# Mutations in a minibinder directed at antibiotic biosynthesis monooxygenase

The binder covered a largely acidic surface of antibiotic biosynthesis monooxygenase, where a loop and helix near the N terminus lie beside a helix and strand near the C terminus. The starting design was a helical minibinder of 66 residues. All structures and binding outcomes described here were computed rather than measured.

Target sequence: MIARVWRGWTEPADADEYEAFVTETVFPDAKHEIADLESFEVLRRDAGGEVEFVTIARFASWDGVEAFAGEDHETAHVPDRAEELLARYEETVAHYEVRS

Starting binder sequence: SMWELYRRLSPEKQAHFLRLLARARHYRQLAAEAAGGDPEKLAEYERRERKAIKRMAIELAIYAPQ

This is the structural model for those sequences.
């Protein structure tokens, strides 16, 4: 089991739309298309001038990660709509082996 | 300068930067057209312009080598 963890930040005015895009489009479409995508979580923290999002996607295999993110899976390849909504984001994506 | 840093970007990052610049210019034009009209539209367009400009600065800081 591999966890793919990534952070992005929006201005407060864009936060609800970004949340809806990720929770209603990005990950539901990925679960439909990628059998190895087991689960996802979207975490949100409002911190005054910016809203922080953490996305955690769990894959059964590296094949699932590559199906989701492509061969260059450590570089953040941000969908056009997310790129428009995010104020800033991590340029790379962290992958972890799940131990529990 | 911004343009000196731009020239240090890869071709892919140069293209992204120009798309951000076009976005900033688009919202500047929408703000100019909304001036004297609905102040909520004006404020939103100005916010979007500033967001695009901030993104341009961040892209240069991350991807333009020293």
């Amino acid at each position: 089991m591999i966890a793919r963890v990534w952070r992005g930040w929006t201005e407060p005015a864009d936060a609800d739309e970004y949340e809806a895009f990720v929770t209603e489009t990005v990950f539901p479409d990925a679960k439909h298309e990628i059998a190895d995508l087991e689960s996802f979580e979207v975490l949100r923290r409002d911190a005054g001038g910016e809203v922080e999002f953490v996305t955690i996607a769990r894959f059964a295999s590296w094949d699932g990660v590559e199906a989701f993110a492509g061969e260059d899976h450590e570089t953040a390849h941000v969908p056009d709509r997310a790129e428009e909504l995010l104020a800033r984001y991590e340029e790379t994506v962290a992958h972890y082996e799940v131990r529990s | 300068s911004m343009w000196e840093l731009y020239r240090r970007l890869s071709p892919e990052k140069q293209a992204h930067f120009l798309r951000l610049l076009a976005r900033a210019r688009h919202y500047r034009q929408l703000a100019a057209e909304a001036a004297g009209g609905d102040p909520e539209k004006l404020a939103e367009y100005e916010r979007r312009e500033r967001k695009a400009i901030k993104r341009m600065a961040i892209e240069l800081a991350i991807y333009a080598p020293q």

The covered surface ran from target E11, A13 and D14, past the helix end at E83–L85, to the A87–Y89 strand and the loop residue E91. The binder faced it with helices 2 and 3. Each trial mutated the best binder so far, called the baseline.

## 1. L20K

L20K placed a lysine in binder helix 2, where leucine had only grazed target E83. Judged against the baseline, the variant's predicted hold on the target was looser. No reliable bound arrangement emerged. One possible reason was that the added positive charge crowded binder R23, already paired with E83.

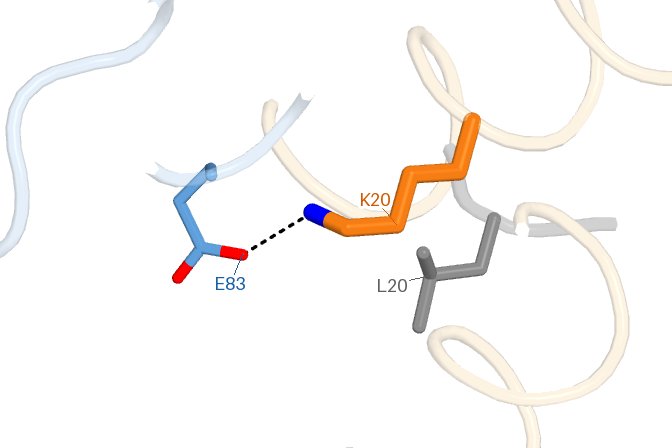
L20K near target E83, with the old side chain gray, the new one orange and target residues blue. Dashes in these pictures mark polar contacts in a single prediction; the text goes by what most predictions agree on, which may be fewer bonds.

## 2. Y63H

Y63H replaced a helix 3 tyrosine that rested against target E91. The result was likely a far better binder, and it became the baseline. H63 kept that packing and added a hydrogen bond to E91, while binder I62 also settled against this glutamate. Removing the larger ring may have let the helix end fit more closely; the hydrogen bond was not necessarily the cause.

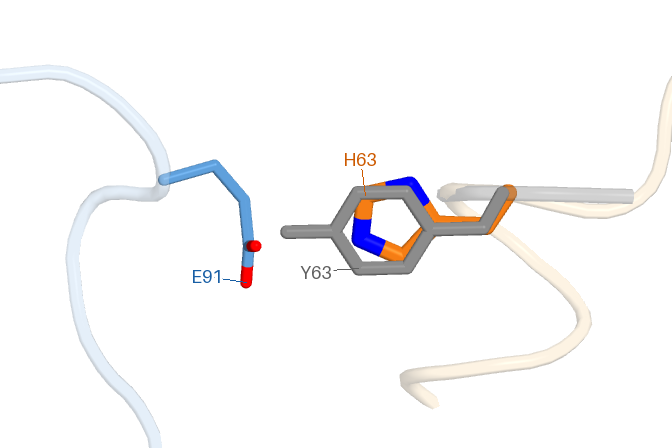
Y63H beside target E91.

## 3. E59P

E59P removed a helix 3 glutamate that lay near the like charge of target E91. The predicted outcome for binding was a large decline. P59 made no lasting contact, and binder I62 lost its packing against E91. Binder R55 shifted from target Y89 toward A87 and the backbone of E83 and L86. Proline lacks a backbone amide hydrogen and probably distorted the helix, outweighing any relief of repulsion.

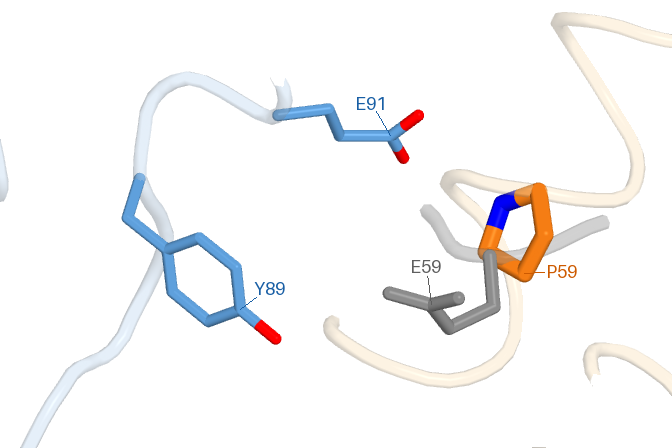
E59P with target Y89 and E91.

## 4. R55K

R55K shortened a helix 3 side chain that, in the baseline, lay against target Y89, hydrogen-bonded to it and formed a salt bridge with E91. The variant's modelled hold was firmer, and the mutation was carried forward. K55 formed a salt bridge with target E83, donated hydrogen bonds to the E83 and L86 backbone, and leaned on A87. Binder E59 also no longer sat close to E91. Lysine's compact ammonium group plausibly suited the carbonyl oxygens exposed at the end of the target helix.

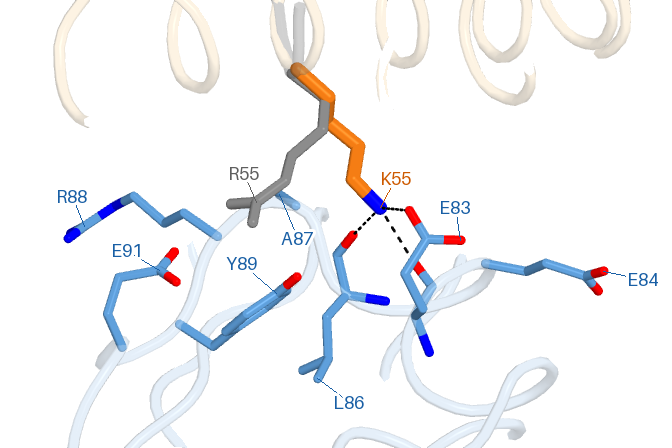
R55K among target E83, L86, A87, Y89 and E91.

## 5. R47I

R47I replaced a helix 3 arginine that formed salt bridges with target E11 and D14 and touched A13. This was likely a far poorer binder than the baseline. It could not be placed on the target with confidence, presumably because a short, nonpolar side chain could pair with neither carboxylate.

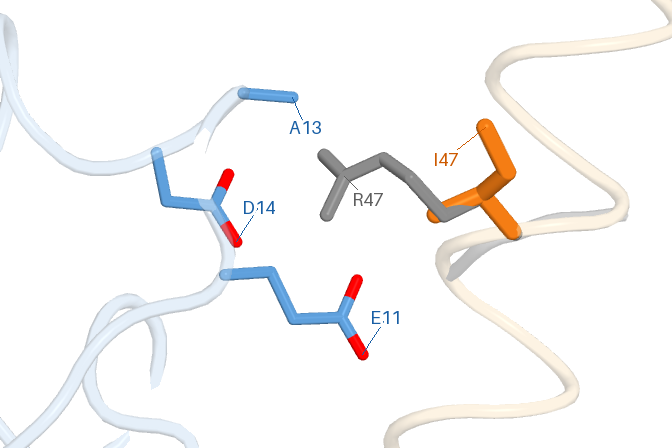
R47I laid onto the earlier design's pose, with target E11, A13 and D14.

## 6. H63E

H63E exchanged the helix 3 histidine that packed against and hydrogen-bonded to target E91. The computed outcome for binding was essentially no change, and the baseline kept H63. E63 had no persistent contact with the target. The histidine's hydrogen bond therefore appeared dispensable, suggesting that the gain in trial 2 owed more to the removal of tyrosine.

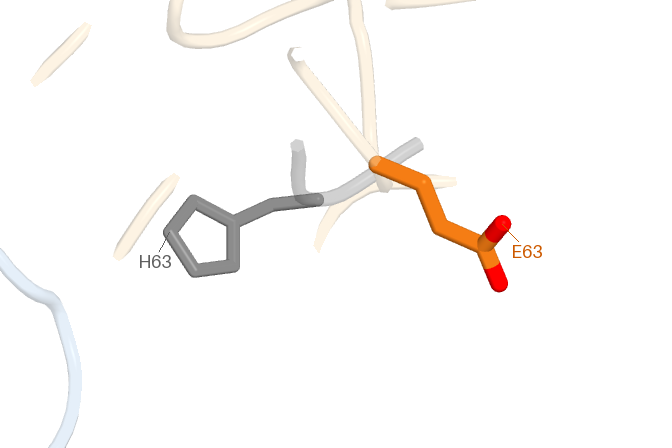
H63E with the old binder laid onto the new pose and no target residue close enough to draw.

## 7. K13N+L20R+K51I

K13N+L20R+K51I altered both contacting helices. In helix 2, K13 had paired with target E91 and L20 had brushed E83. In helix 3, K51 had lain against target E11, paired with D14 and hydrogen-bonded to the backbone of E84 and L85. Against the baseline, the predicted hold was far looser. No dependable complex was obtained. Losing both lysines' salt bridges was a plausible cause, but the effects of the mutations could not be separated here.

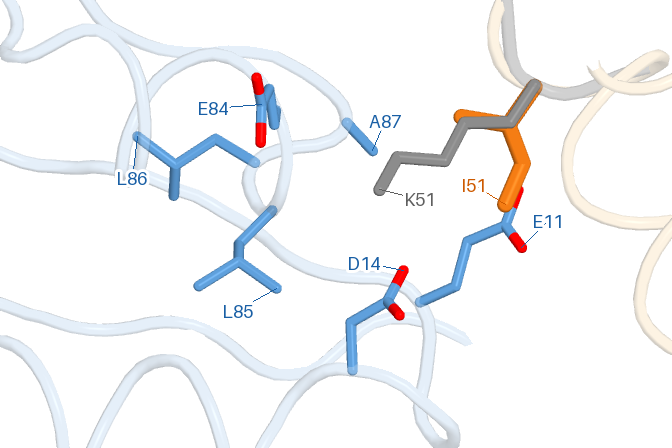
K51I laid onto the earlier design's pose, with target E11, D14, E84 and L85.

## 8. L20R

L20R alone replaced the helix 2 leucine at the fringe of target E83. The variant was likely a far poorer binder than the baseline. R20 nevertheless formed a salt bridge with E83, binder R19 and R23 reached target D80, and binder Y27 hydrogen-bonded to E84. Hydrogen bonds from binder H16 to E83 and from K51 to the target L85 backbone were lost. As with lysine, an extra cation here may have disturbed the existing network around E83.

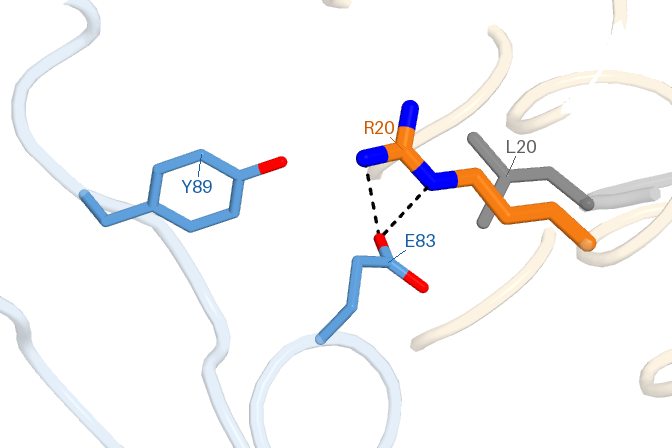
L20R with target E83 and Y89.

## 9. R23Q

R23Q neutralized a helix 2 residue that formed a salt bridge with target E83 and rested on E84. The expected outcome for binding was a steep decline. The variant's position on the target was uncertain. Glutamine can donate hydrogen bonds but is shorter and uncharged, so arginine's charge or reach probably mattered.

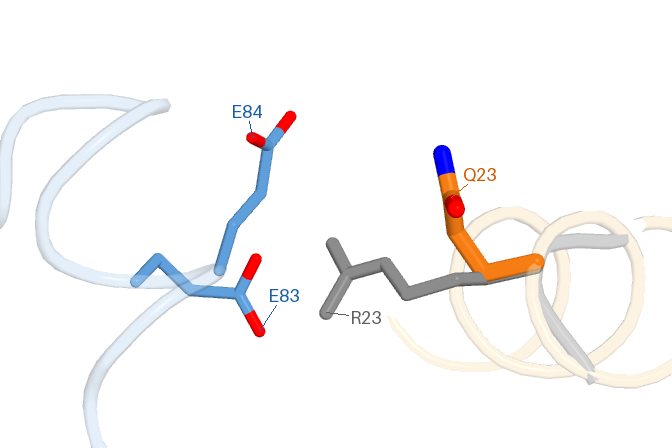
R23Q laid onto the earlier design's pose, with target E83 and E84.

## 10. K51A+I58F+I62R

K51A+I58F+I62R changed helix 3. K51 had linked target E11 and D14 with the E84 and L85 backbone, whereas I58 had only skimmed target A87 and R88, and I62 had skimmed E91. The variant's computed hold was far looser than the baseline's. No convincing bound arrangement was found. Loss of K51, shared with trial 7, was a reasonable suspect, although neither trial isolated it.

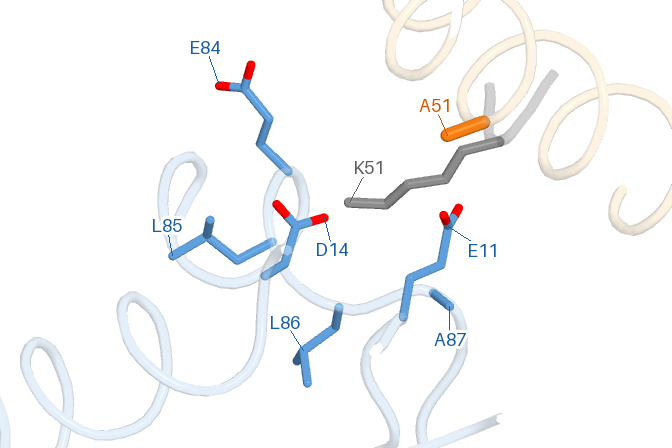
K51A with target E11, D14, E84 and L85.

## 11. K55Y

K55Y substituted an aromatic ring for the helix 3 lysine that engaged target E83, the L86 backbone and A87. This was likely a much poorer binder than the baseline. Its contacts could not be assigned reliably. A neutral, bulky phenol presumably could not replace an ammonium group held between a carboxylate and backbone carbonyls.

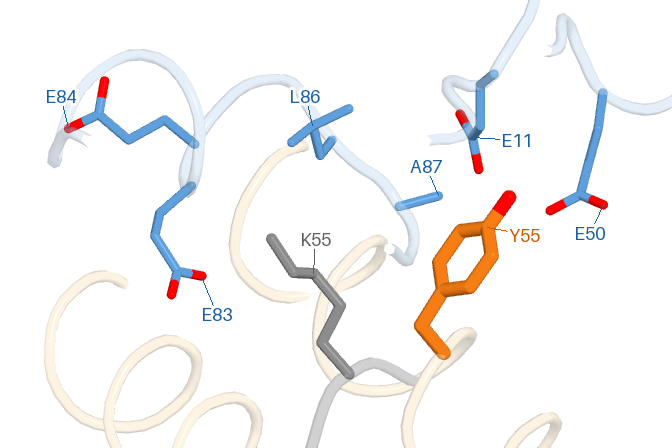
K55Y with target residues including E83, E84, L86 and A87.

## 12. K55V

K55V put a small, branched residue in place of the same lysine, which paired with target E83 and bonded to the nearby backbone. The modelled outcome for binding was a large decline. No well-defined complex resulted, consistent with valine lacking both the reach and the polar tip needed for those interactions.

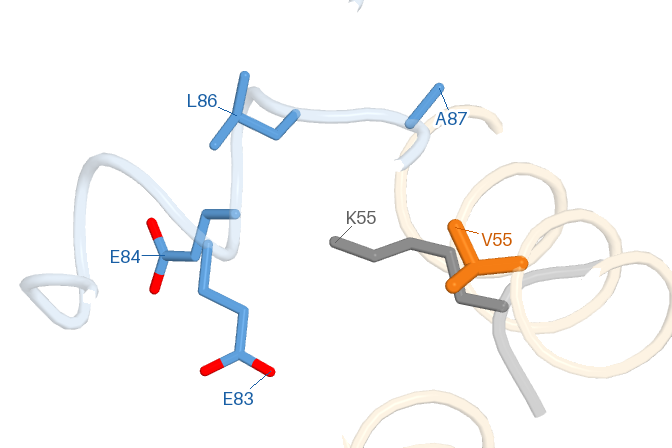
K55V with target E83, E84, L86 and A87.

## 13. K55I

K55I introduced a somewhat larger hydrocarbon where lysine had touched target A87 and bonded to E83 and L86. Judged against the baseline, the predicted hold was far looser. The binder again had no reliable placement. Together with tyrosine and valine, isoleucine suggested that hydrophobic bulk could not substitute for charge and hydrogen bonding here.

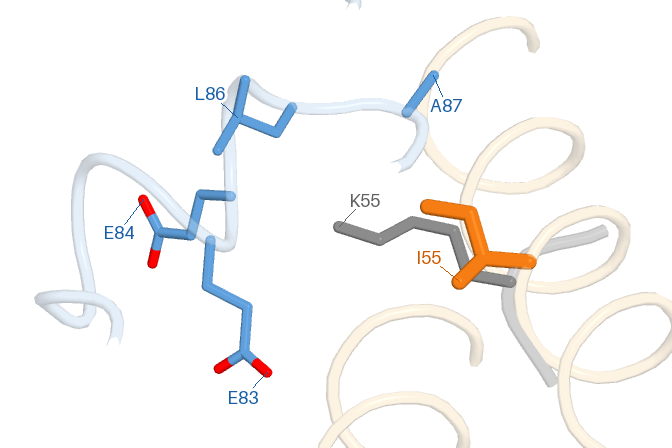
K55I with target E83, E84, L86 and A87.

## 14. R47W

R47W replaced the helix 3 arginine that spanned target E11, A13 and D14. The variant was likely a far poorer binder than the baseline. Its mode of binding remained unresolved. Since tryptophan, like isoleucine, could not stand in for arginine, the lost salt bridges seemed a better explanation than side-chain size.

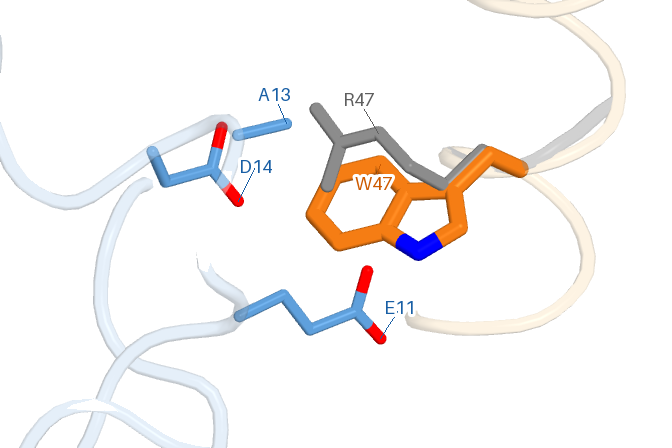
R47W laid onto the earlier design's pose, with target E11, A13 and D14.

## 15. S10P+R25Q+K54R

S10P+R25Q+K54R changed binder residues in a loop, helix 2 and helix 3, respectively, none of which had a stable target contact. The predicted outcome for binding was an improvement, and all three entered the baseline. R54 formed a salt bridge with target E11, while P10 and Q25 made no lasting contact. Arginine's longer reach may have contributed, as might a loop stiffened by proline, but no mutation was tested alone.

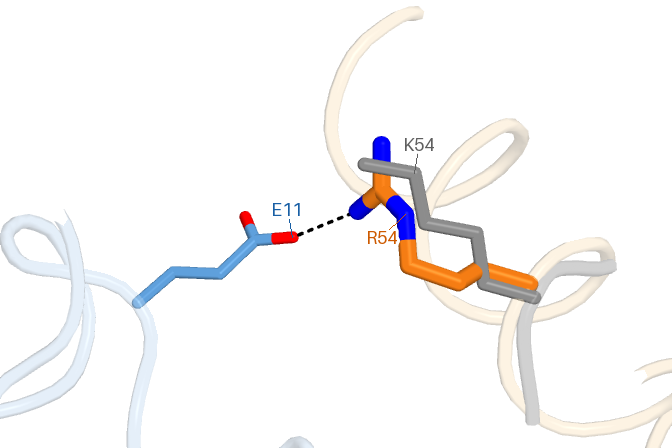
K54R beside target E11.

## 16. K55R

K55R restored the original helix 3 arginine in place of the lysine that contacted target E83, L86 and A87. The variant's expected hold was looser than the baseline's, so K55 stayed. R55 retained the lysine's contacts and added hydrogen bonds to target Y89 and the A87 backbone, along with packing against Y89. However, binder E59 again approached target E91. That repulsion, also present before trial 4, may have offset the added contacts.

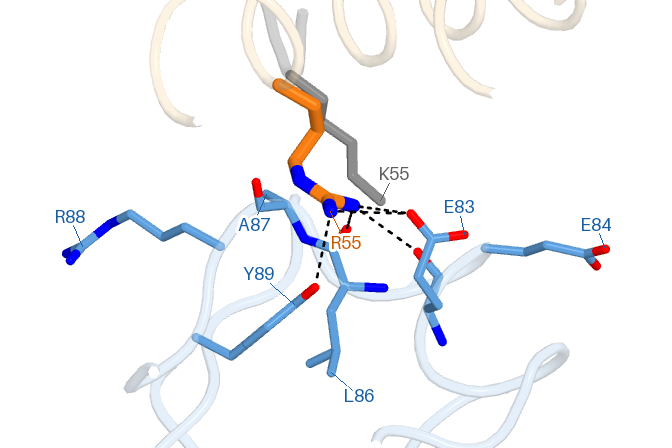
K55R among target E83, L86, A87 and Y89.

## Final design and preferences of the target

The best design came from trial 15 and carried S10P+R25Q+K54R+R55K+Y63H. It was predicted to bind far better than the starting design, and its interface was modelled with confidence.

Final binder sequence: SMWELYRRLPPEKQAHFLRLLARAQHYRQLAAEAAGGDPEKLAEYERRERKAIRKMAIELAIHAPQ

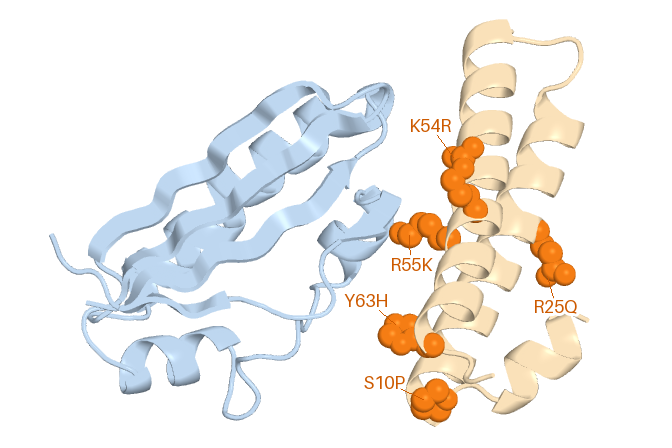
The final complex, with the target pale blue, the binder pale orange and side chains that differ from the start as orange spheres.

The predictions favored precisely placed positive charges on intact helices. Binder position 47 favored arginine against target E11 and D14, and position 23 favored arginine against E83. Position 55 favored lysine, bonded to the end of the target helix, with arginine poorer and the uncharged replacements far poorer. Binder K51 and R54 extended this network, although both were changed only in combination with other mutations. Near target E91, binder position 63 favored histidine over tyrosine, and glutamate served about as well as histidine.

The predictions argued against neutralizing binder positions 23, 47 or 55, placing proline within helix 3 at position 59, or replacing L20 with lysine or arginine. Even on this acidic surface, added positive charge and additional contacts did not ensure stronger predicted binding.